# Reshaping a minibinder against ribosome-recycling factor

The target is ribosome-recycling factor from the Parcubacteria group, possibly a single domain of it: MMQIIIEHKSEFDRAIEHLKTEFASVRSNRATPSLVEDIKIEAYGSEMRLKELASMTVPEARTIIVQPWDKTIIKDIERSLVKADLSVGIANDGTVIRLTFPPLTAETRQALLKVMNQKLEAARIQVRQIREKAREQIIKAEKEKTITEDDRFRAQKDLDELVKDYIDQIGVLGERKEEEILTV

The starting design is a 94-residue minibinder: SRRIKRRIRRRLRKYIRRLTKRAKKLLAEVFKYQKEAWELYEAYEEAEEDGSPDAPDLLRELAAVKAKQKKPAAKAIRPLRLAQRAKKRLKKLQ

This is the structural model for those sequences.
Amino acid sequence: MMQIIIEHKSEFDRAIEHLKTEFASVRSNRATPSLVEDIKIEAYGSEMRLKELASMTVPEARTIIVQPWDKTIIKDIERSLVKADLSVGIANDGTVIRLTFPPLTAETRQALLKVMNQKLEAARIQVRQIREKAREQIIKAEKEKTITEDDRFRAQKDLDELVKDYIDQIGVLGERKEEEILTV
Amino acid sequence: SRRIKRRIRRRLRKYIRRLTKRAKKLLAEVFKYQKEAWELYEAYEEAEEDGSPDAPDLLRELAAVKAKQKKPAAKAIRPLRLAQRAKKRLKKLQ
Repeated sequence: MMQIIIEHKSEFDRAIEHLKTEFASVRSNRATPSLVEDIKIEAYGSEMRLKELASMTVPEARTIIVQPWDKTIIKDIERSLVKADLSVGIANDGTVIRLTFPPLTAETRQALLKVMNQKLEAARIQVRQIREKAREQIIKAEKEKTITEDDRFRAQKDLDELVKDYIDQIGVLGERKEEEILTV
Repeated sequence: SRRIKRRIRRRLRKYIRRLTKRAKKLLAEVFKYQKEAWELYEAYEEAEEDGSPDAPDLLRELAAVKAKQKKPAAKAIRPLRLAQRAKKRLKKLQ
């Protein structure tokens, strides 16, 4: 793979990571640890994130079980979760905290699908822009005779194959998010 | 004396930083395994929905990864508790 293409790989990777970050902010009907894992908890006289203090499991579509590693801080965790104002049911049995998320309405699901599709298309546009930037550098390299015409043709083919792989990855992420929004 | 208290506060702050650093390193390892466990859980659920024969193996891998996080999580508790006690002592000196 030509060095020009390798130098742009990080930009492609960042586009995928950006989409993943954007999708983490899109609420779905299925609860995931990402909804709560970064909530700040006051424990041990410091501010920590929930994911540092507890394991989390999802036994049902709208339920997260939070099990603290150290049972002595379970009330600190509960207090911080209540303070975060999550609009969820919070139940503490002394050993675990159960978070119950309300179901999404059909109207809310459709709105979330529109937002999801907007983010998908933005990611595809970003990938295509990186492709065009790399194409310009490949063409410039041939024009400056740093590479041959045969090298340019191979580089453009390799770039198109790489771009197709990233577009397919975006498609997979979109299908997974759509399922999360429509299922349950 | 004022000089003695200042020296004690400086040593407590250094002690707290050491304990916090050790705990954070251990918890970063826990979080790494928690991310792996979540990825395996998602793969397991997909395999169950599809009726894939891979589902039992994915469940076994999930259990193994969850087990890996237990030791570093347990090791982080004592430094966190000690840091909390030291912070309370530091507050009393101010």

All structures here are computed, and changes in binding are judged by prediction rather than at the bench.

## The site

The target offers aromatic surfaces at Y44 and W69, nonpolar side chains at P33, M48 and V58, and charges at R30 and D70. The binder meets them with two helices. Its W38 lies against target T32, P33 and V58, its V30 and A73 against target W69, and its L80 against target Y44 and M48.

Each step makes replacements in the incumbent, the best binder design so far.

## Step 1: What do W to G at position 38, I to F at 77 and Q to V at 84 do?

Prediction: The variant is expected to bind far worse, so the starting design stays. W38 covered target T32, P33 and V58, I77 met target D70, and Q84 met target Y44. The variant cannot be placed reliably. Losing the tryptophan ring is a plausible cause, but any of the three could contribute.

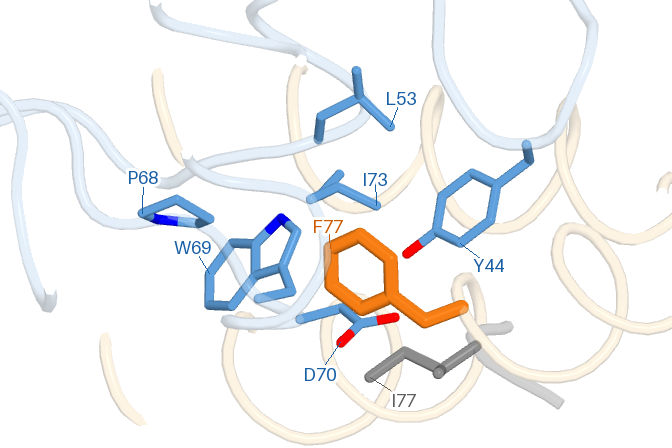
I to F at position 77, overlaid on the earlier pose, with the old side chain gray, the new one orange and target residues, including Y44, W69 and D70, blue. Here and below, any dashes link polar atoms that lie close in one sampled model; the text goes by what most predictions agree on, which may be fewer bonds.

## Step 2: What about Q to G at position 84 alone?

Prediction: This design comes out ahead and becomes the incumbent. Glutamine rested against target Y44, which glycine only grazes, and binder K87 loses its hydrogen bond to the target's G45 backbone. Lost contacts do not explain a gain, though a smaller residue may ease crowding beside Y44.

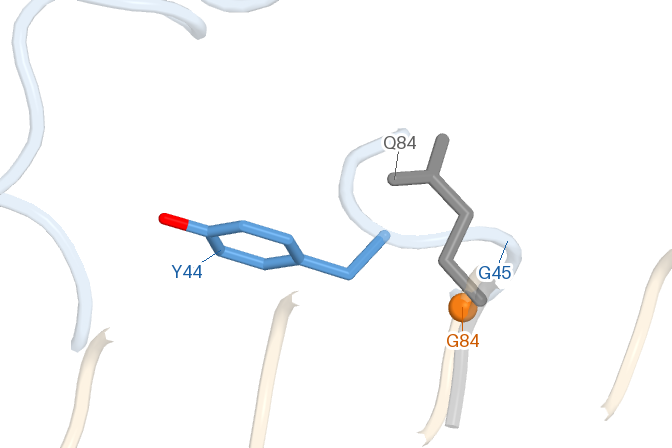
Q to G at position 84, beside target Y44 and G45.

## Step 3: How does I to N at position 77 fare?

Prediction: It falls far behind. Isoleucine sat against target D70, and with asparagine no dependable binding arrangement emerges. The two are similar in size, so the loss may reflect asparagine's polarity or its weaker preference for helices.

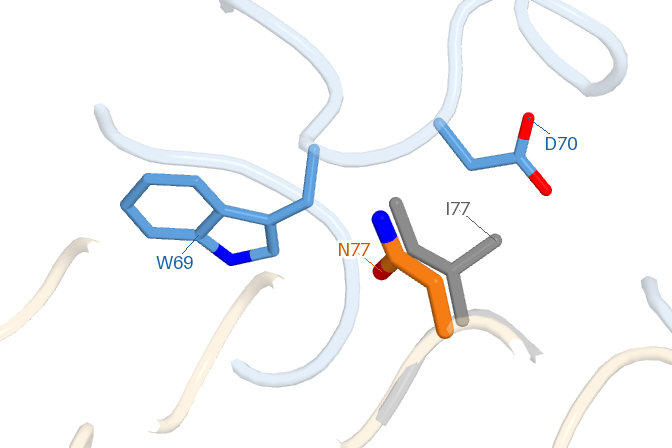
I to N at position 77, overlaid on the earlier pose near target W69 and D70.

## Step 4: What follows from G to M at position 84 and K to S at 87?

Prediction: The pair is predicted to bind far worse. Both old residues brushed the target's Y44 region, and the new contacts are uncertain. Methionine restores bulk where removing it helped, although serine may share the blame.

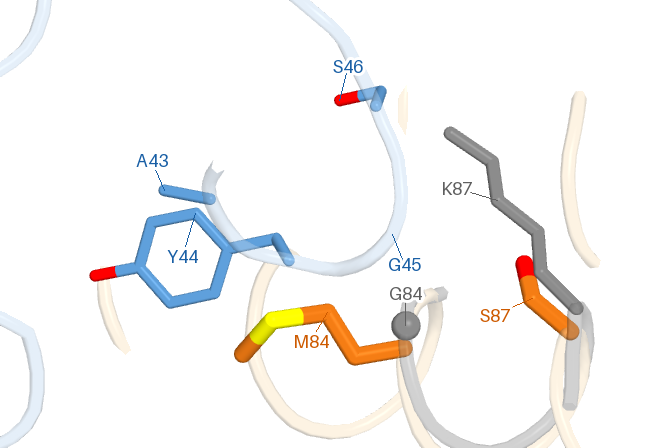
G to M at position 84 and K to S at 87, overlaid on the earlier pose near target Y44, G45 and S46.

## Step 5: What does L to F at position 80 change?

Prediction: Modelled binding is much worse. Leucine nestled against target Y44 and M48, whereas the phenylalanine variant finds no convincing placement. Both are hydrophobic, which suggests that size and shape matter here.

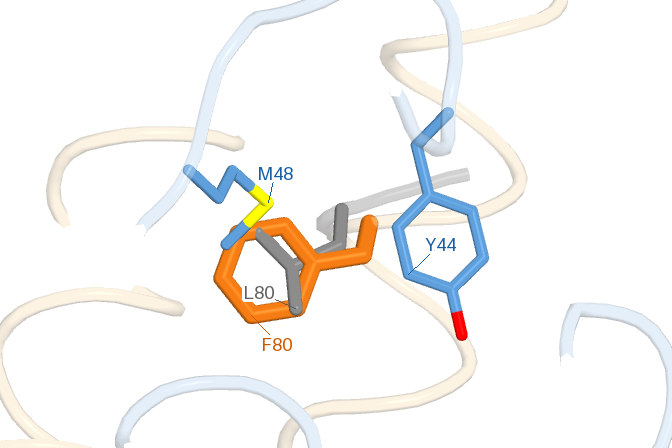
L to F at position 80, with target Y44 and M48.

## Step 6: How about L to Y at position 27, K to Y at 66 and L to Q at 80?

Prediction: The trio comes out far behind, with no trustworthy pose. Previously, L27 met target E52, K66 skimmed target T57, and L80 lay against target Y44 and M48. Polar glutamine may suit that last patch poorly, but its effect is not isolated.

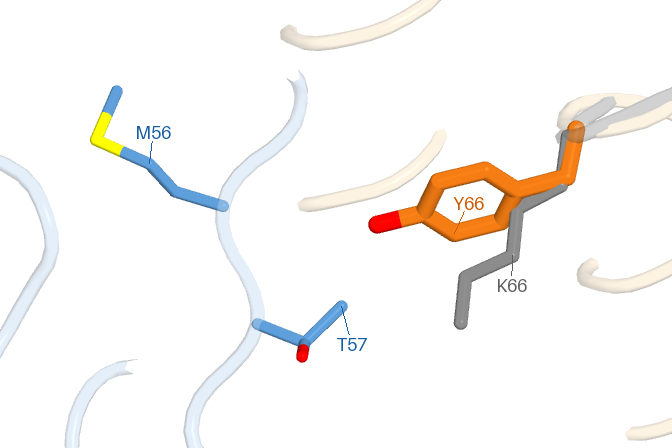
K to Y at position 66, overlaid on the earlier pose near target M56 and T57.

## Step 7: What comes of F to H at position 31, Q to N at 34 and K to R at 87?

Prediction: This design is predicted to bind better, and all three replacements carry forward. Histidine keeps phenylalanine's contact with target K51. The shorter asparagine retains the hydrogen bond to that residue's backbone but gives up contact with target W69.

Where lysine made only glancing contact, R87 hydrogen-bonds to the target's Y44 backbone and rests against its G45 and S46. Arginine's broad, donor-rich tip may suit this stretch of backbone. Binder D50 also gains a salt bridge to target R176. The credit belongs to the set.

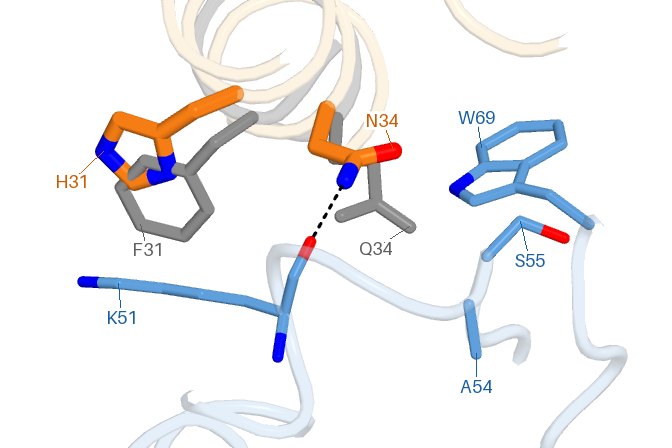
Q to N at position 34 and F to H at 31, near target K51, S55 and W69, with the old binder overlaid on the new pose.

## Step 8: What do D to Y at position 50, L to V at 80 and A to K at 83 do?

Prediction: They leave the design far behind and its position unresolved. Tyrosine cannot keep D50's salt bridge to target R176, valine has less reach toward target Y44 and M48, and lysine adds bulk and charge where alanine grazed Y44. Any of these could hurt.

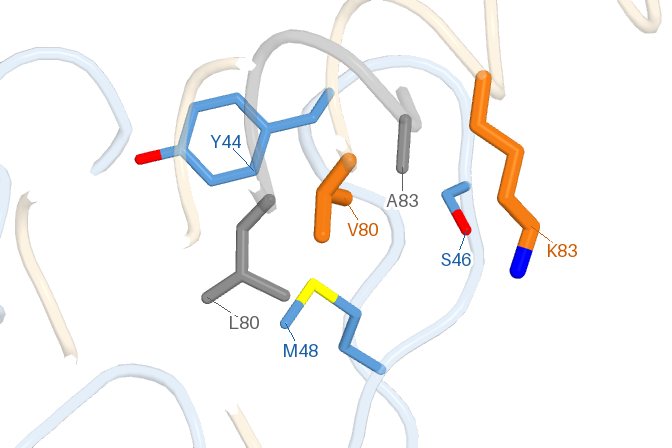
L to V at position 80 and A to K at 83, with target Y44, S46 and M48.

## Step 9: How do L to A at position 27 and K to M at 35 fare?

Prediction: The pair comes out ahead, giving a new incumbent. Alanine keeps leucine's contact with target E52 and adds target W69, while neither residue at 35 touches the target consistently.

Elsewhere, binder A76 reaches target W69, binder L80 reaches target L53, and binder Q69 trades its contact with target W69 for a hydrogen bond to target S55. Binder Y41 loses its hydrogen bond to the target's V58 backbone. Alanine may let the helices settle differently, though methionine could also contribute.

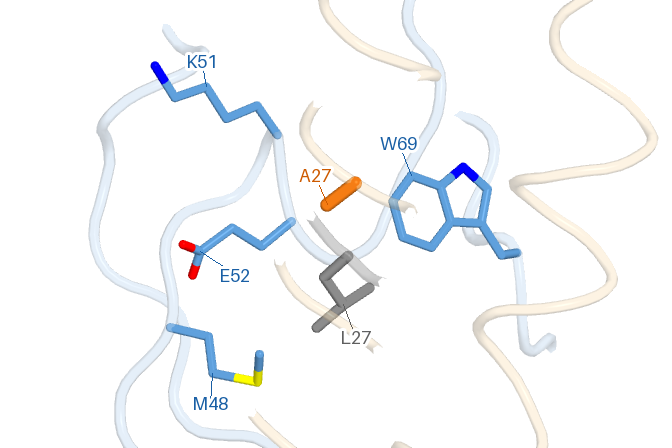
L to A at position 27, with target K51, E52 and W69.

## Step 10: What about M to F at position 35, W to F at 38 and R to E at 81?

Prediction: Binding is expected to be far worse, and no reliable complex emerges. M35 had no consistent partner, but W38 spanned target R30, T32, P33 and V58, and R81 formed a salt bridge with target D70. A smaller ring at 38 and a reversed charge at 81 are both plausible costs.

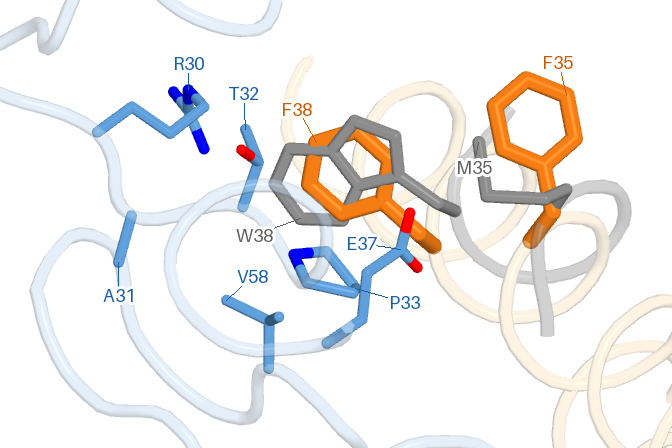
W to F at position 38 and M to F at 35, with target R30, T32, P33 and V58.

## Step 11: What happens with E to W at position 42 and I to H at 77?

Prediction: The variant trails by a wide margin. Tryptophan contacts target R30 and E180, where glutamate only brushed R30, and histidine keeps isoleucine's neighbors, target W69 and D70. Binder Y41 gains contacts, while binder R87 loses target G45. These changes do not readily explain the drop, though histidine's polarity echoes step 3.

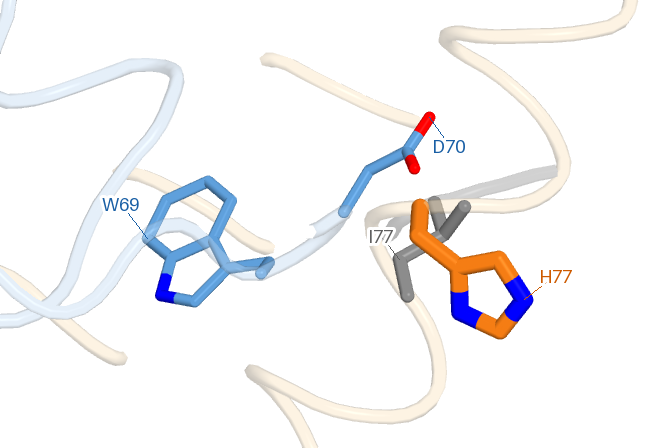
I to H at position 77, with target W69 and D70.

## Step 12: How about A to E at position 73, L to M at 80 and R to K at 87?

Prediction: This combination is predicted to bind much worse. Glutamate stays against target W69 and adds a hydrogen bond to target S55, while methionine keeps leucine's partners. Lysine swaps arginine's contacts along target Y44 to S46 for a hydrogen bond to S46. That exchange, or partly burying a charge at 73, might be responsible.

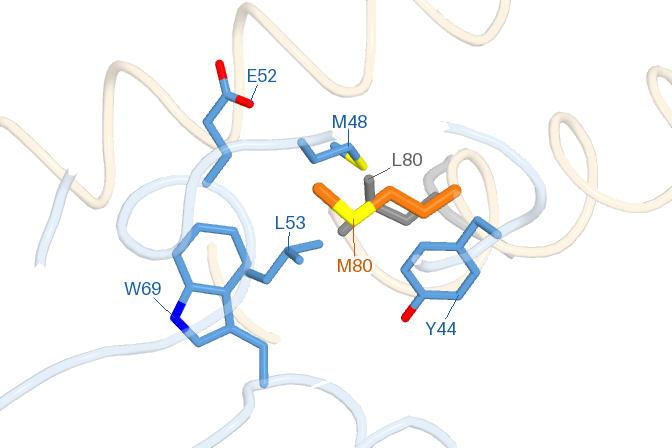
L to M at position 80, with target Y44, M48, L53 and W69.

## Step 13: What do A to G at position 27, A to Q at 76 and I to T at 77 do?

Prediction: The design lands far behind, without a credible pose. All three old residues touched target W69. The replacements probably make a poorer nonpolar surface for its ring, and glycine and threonine may also weaken the helices.

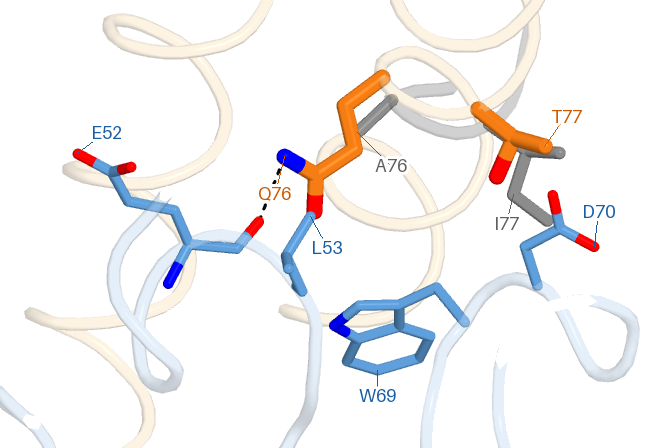
I to T at position 77 and A to Q at 76, with target L53, W69 and D70.

## Step 14: What does E to N at position 45 change?

Prediction: The result is about level, and the incumbent stays. Glutamate's salt bridge to target R30 gives way to a faint contact. Binder Y41 regains its hydrogen bond to the target's V58 backbone, and binder L80 loses target W69. The bridge appears dispensable, or its loss is offset.

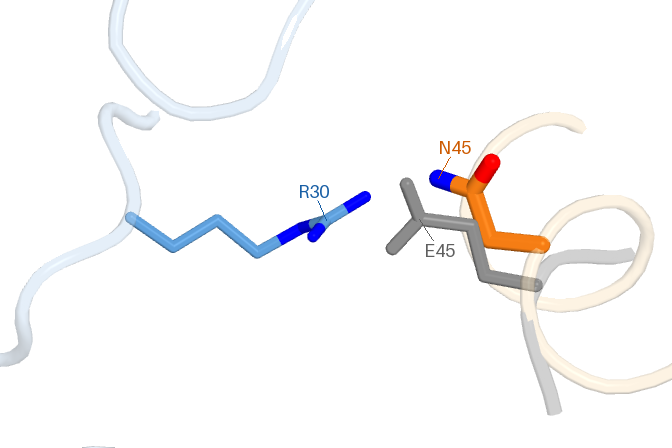
E to N at position 45, with target R30.

## Step 15: How do A to E at position 27 and Y to L at 41 fare?

Prediction: Computed binding is far worse, and the new contacts cannot be trusted. A27 lay against target E52 and W69, while Y41 skimmed target V58 and P59. Glutamate may be too large or be repelled by E52, though leucine's effect is unknown.

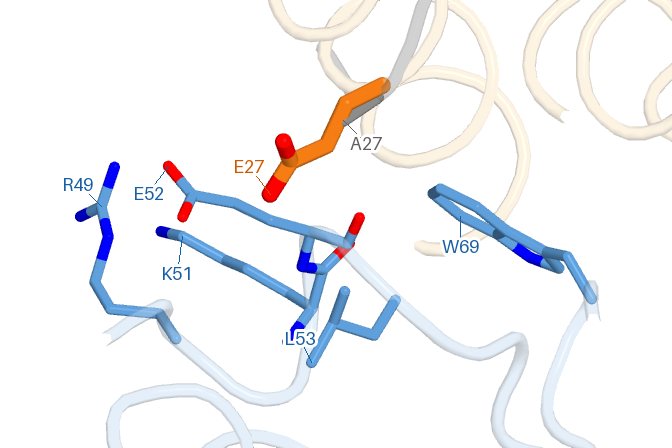
A to E at position 27, overlaid on the earlier pose near target K51, E52 and W69.

## Step 16: What follows from A to Y at position 27 and L to N at 80?

Prediction: The pair finishes far behind. Tyrosine keeps target E52 but exchanges target W69 for K51. Asparagine retains only target Y44, losing M48, L53 and W69, and binder A76 also parts from W69. A thinner hydrophobic interface is the likely cost.

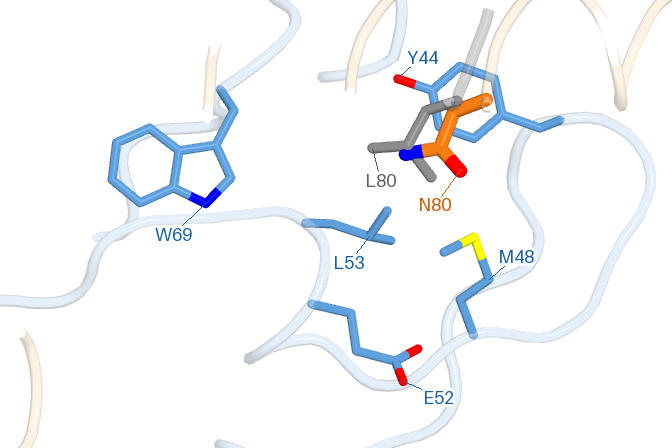
L to N at position 80, with target Y44, M48, L53 and W69.

## Step 17: What about V to M at position 30, W to H at 38 and R to H at 81?

Prediction: The variant is predicted to bind far worse and has no well-defined placement. V30 touched target W69, W38 covered the patch around target P33, and R81 paired with target D70. Histidine, smaller and mostly uncharged, may substitute poorly at both positions, and methionine may crowd W69.

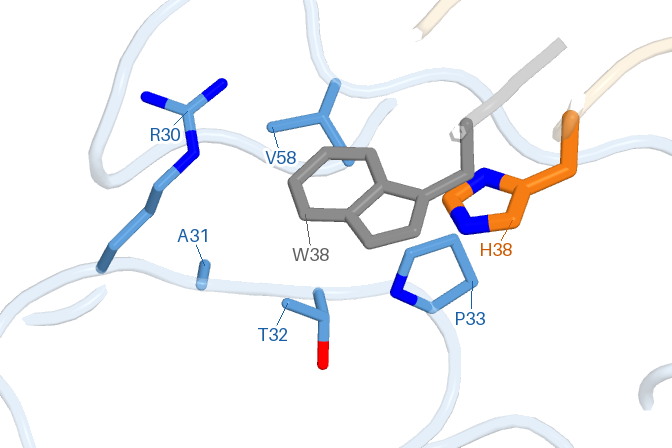
W to H at position 38, with target R30, T32, P33 and V58.

## Step 18: What comes of I to S at position 4, E to L at 42 and Q to E at 69?

Prediction: The trio comes out ahead and is kept. Position 4 still lacks a consistent partner, 42 still grazes target R30, and 69 still hydrogen-bonds to target S55. Binder N34 gains contact with S55 and a hydrogen bond to the target's M56 backbone, while binder L80 loses target W69. Charged glutamate may accept its hydrogen bond more strongly, but no replacement is tested alone.

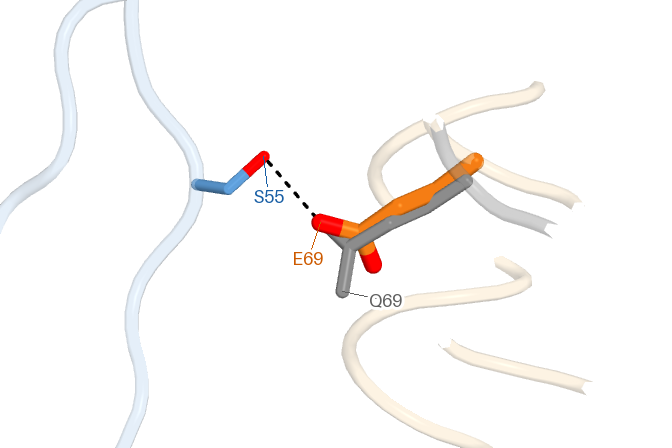
Q to E at position 69, with target S55.

## The final design

The best design comes from step 18 and is predicted to bind far better than the start, with a confidently modelled interface: SRRSKRRIRRRLRKYIRRLTKRAKKLAAEVHKYNMEAWELYLAYEEAEEDGSPDAPDLLRELAAVKAKEKKPAAKAIRPLRLAGRARKRLKKLQ

It carries S4, A27, H31, N34, M35, L42, E69, G84 and R87. In this complex, H31 also hydrogen-bonds to target E37, and M35 rests against target P33.

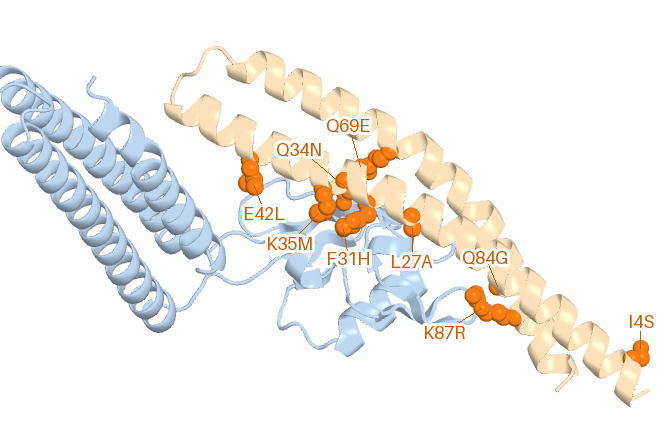
The final complex, with the target pale blue, the binder pale orange and side chains that differ from the start as orange spheres.

## What this target wants

The predictions favor aliphatic side chains at two binder positions: I77 against target W69 and D70, and L80 against target Y44, M48 and L53. Asparagine at 77 or phenylalanine at 80 is enough to cause a large drop. Compact, nonpolar A27, V30, A73 and A76 surround target W69, and glycine is favored over glutamine at 84.

Binder W38 supplies a broad ring for the patch around target P33, and binder R81 and D50 supply charges opposite target D70 and R176. Every variant replacing them falls behind, though always alongside other replacements. The favored design also hydrogen-bonds through its H31, N34, E69 and R87, while its E45 salt bridge looks optional.

The predictions argue against polar residues at 77 or 80, bulk at 27 or 84, and a smaller side chain at 38.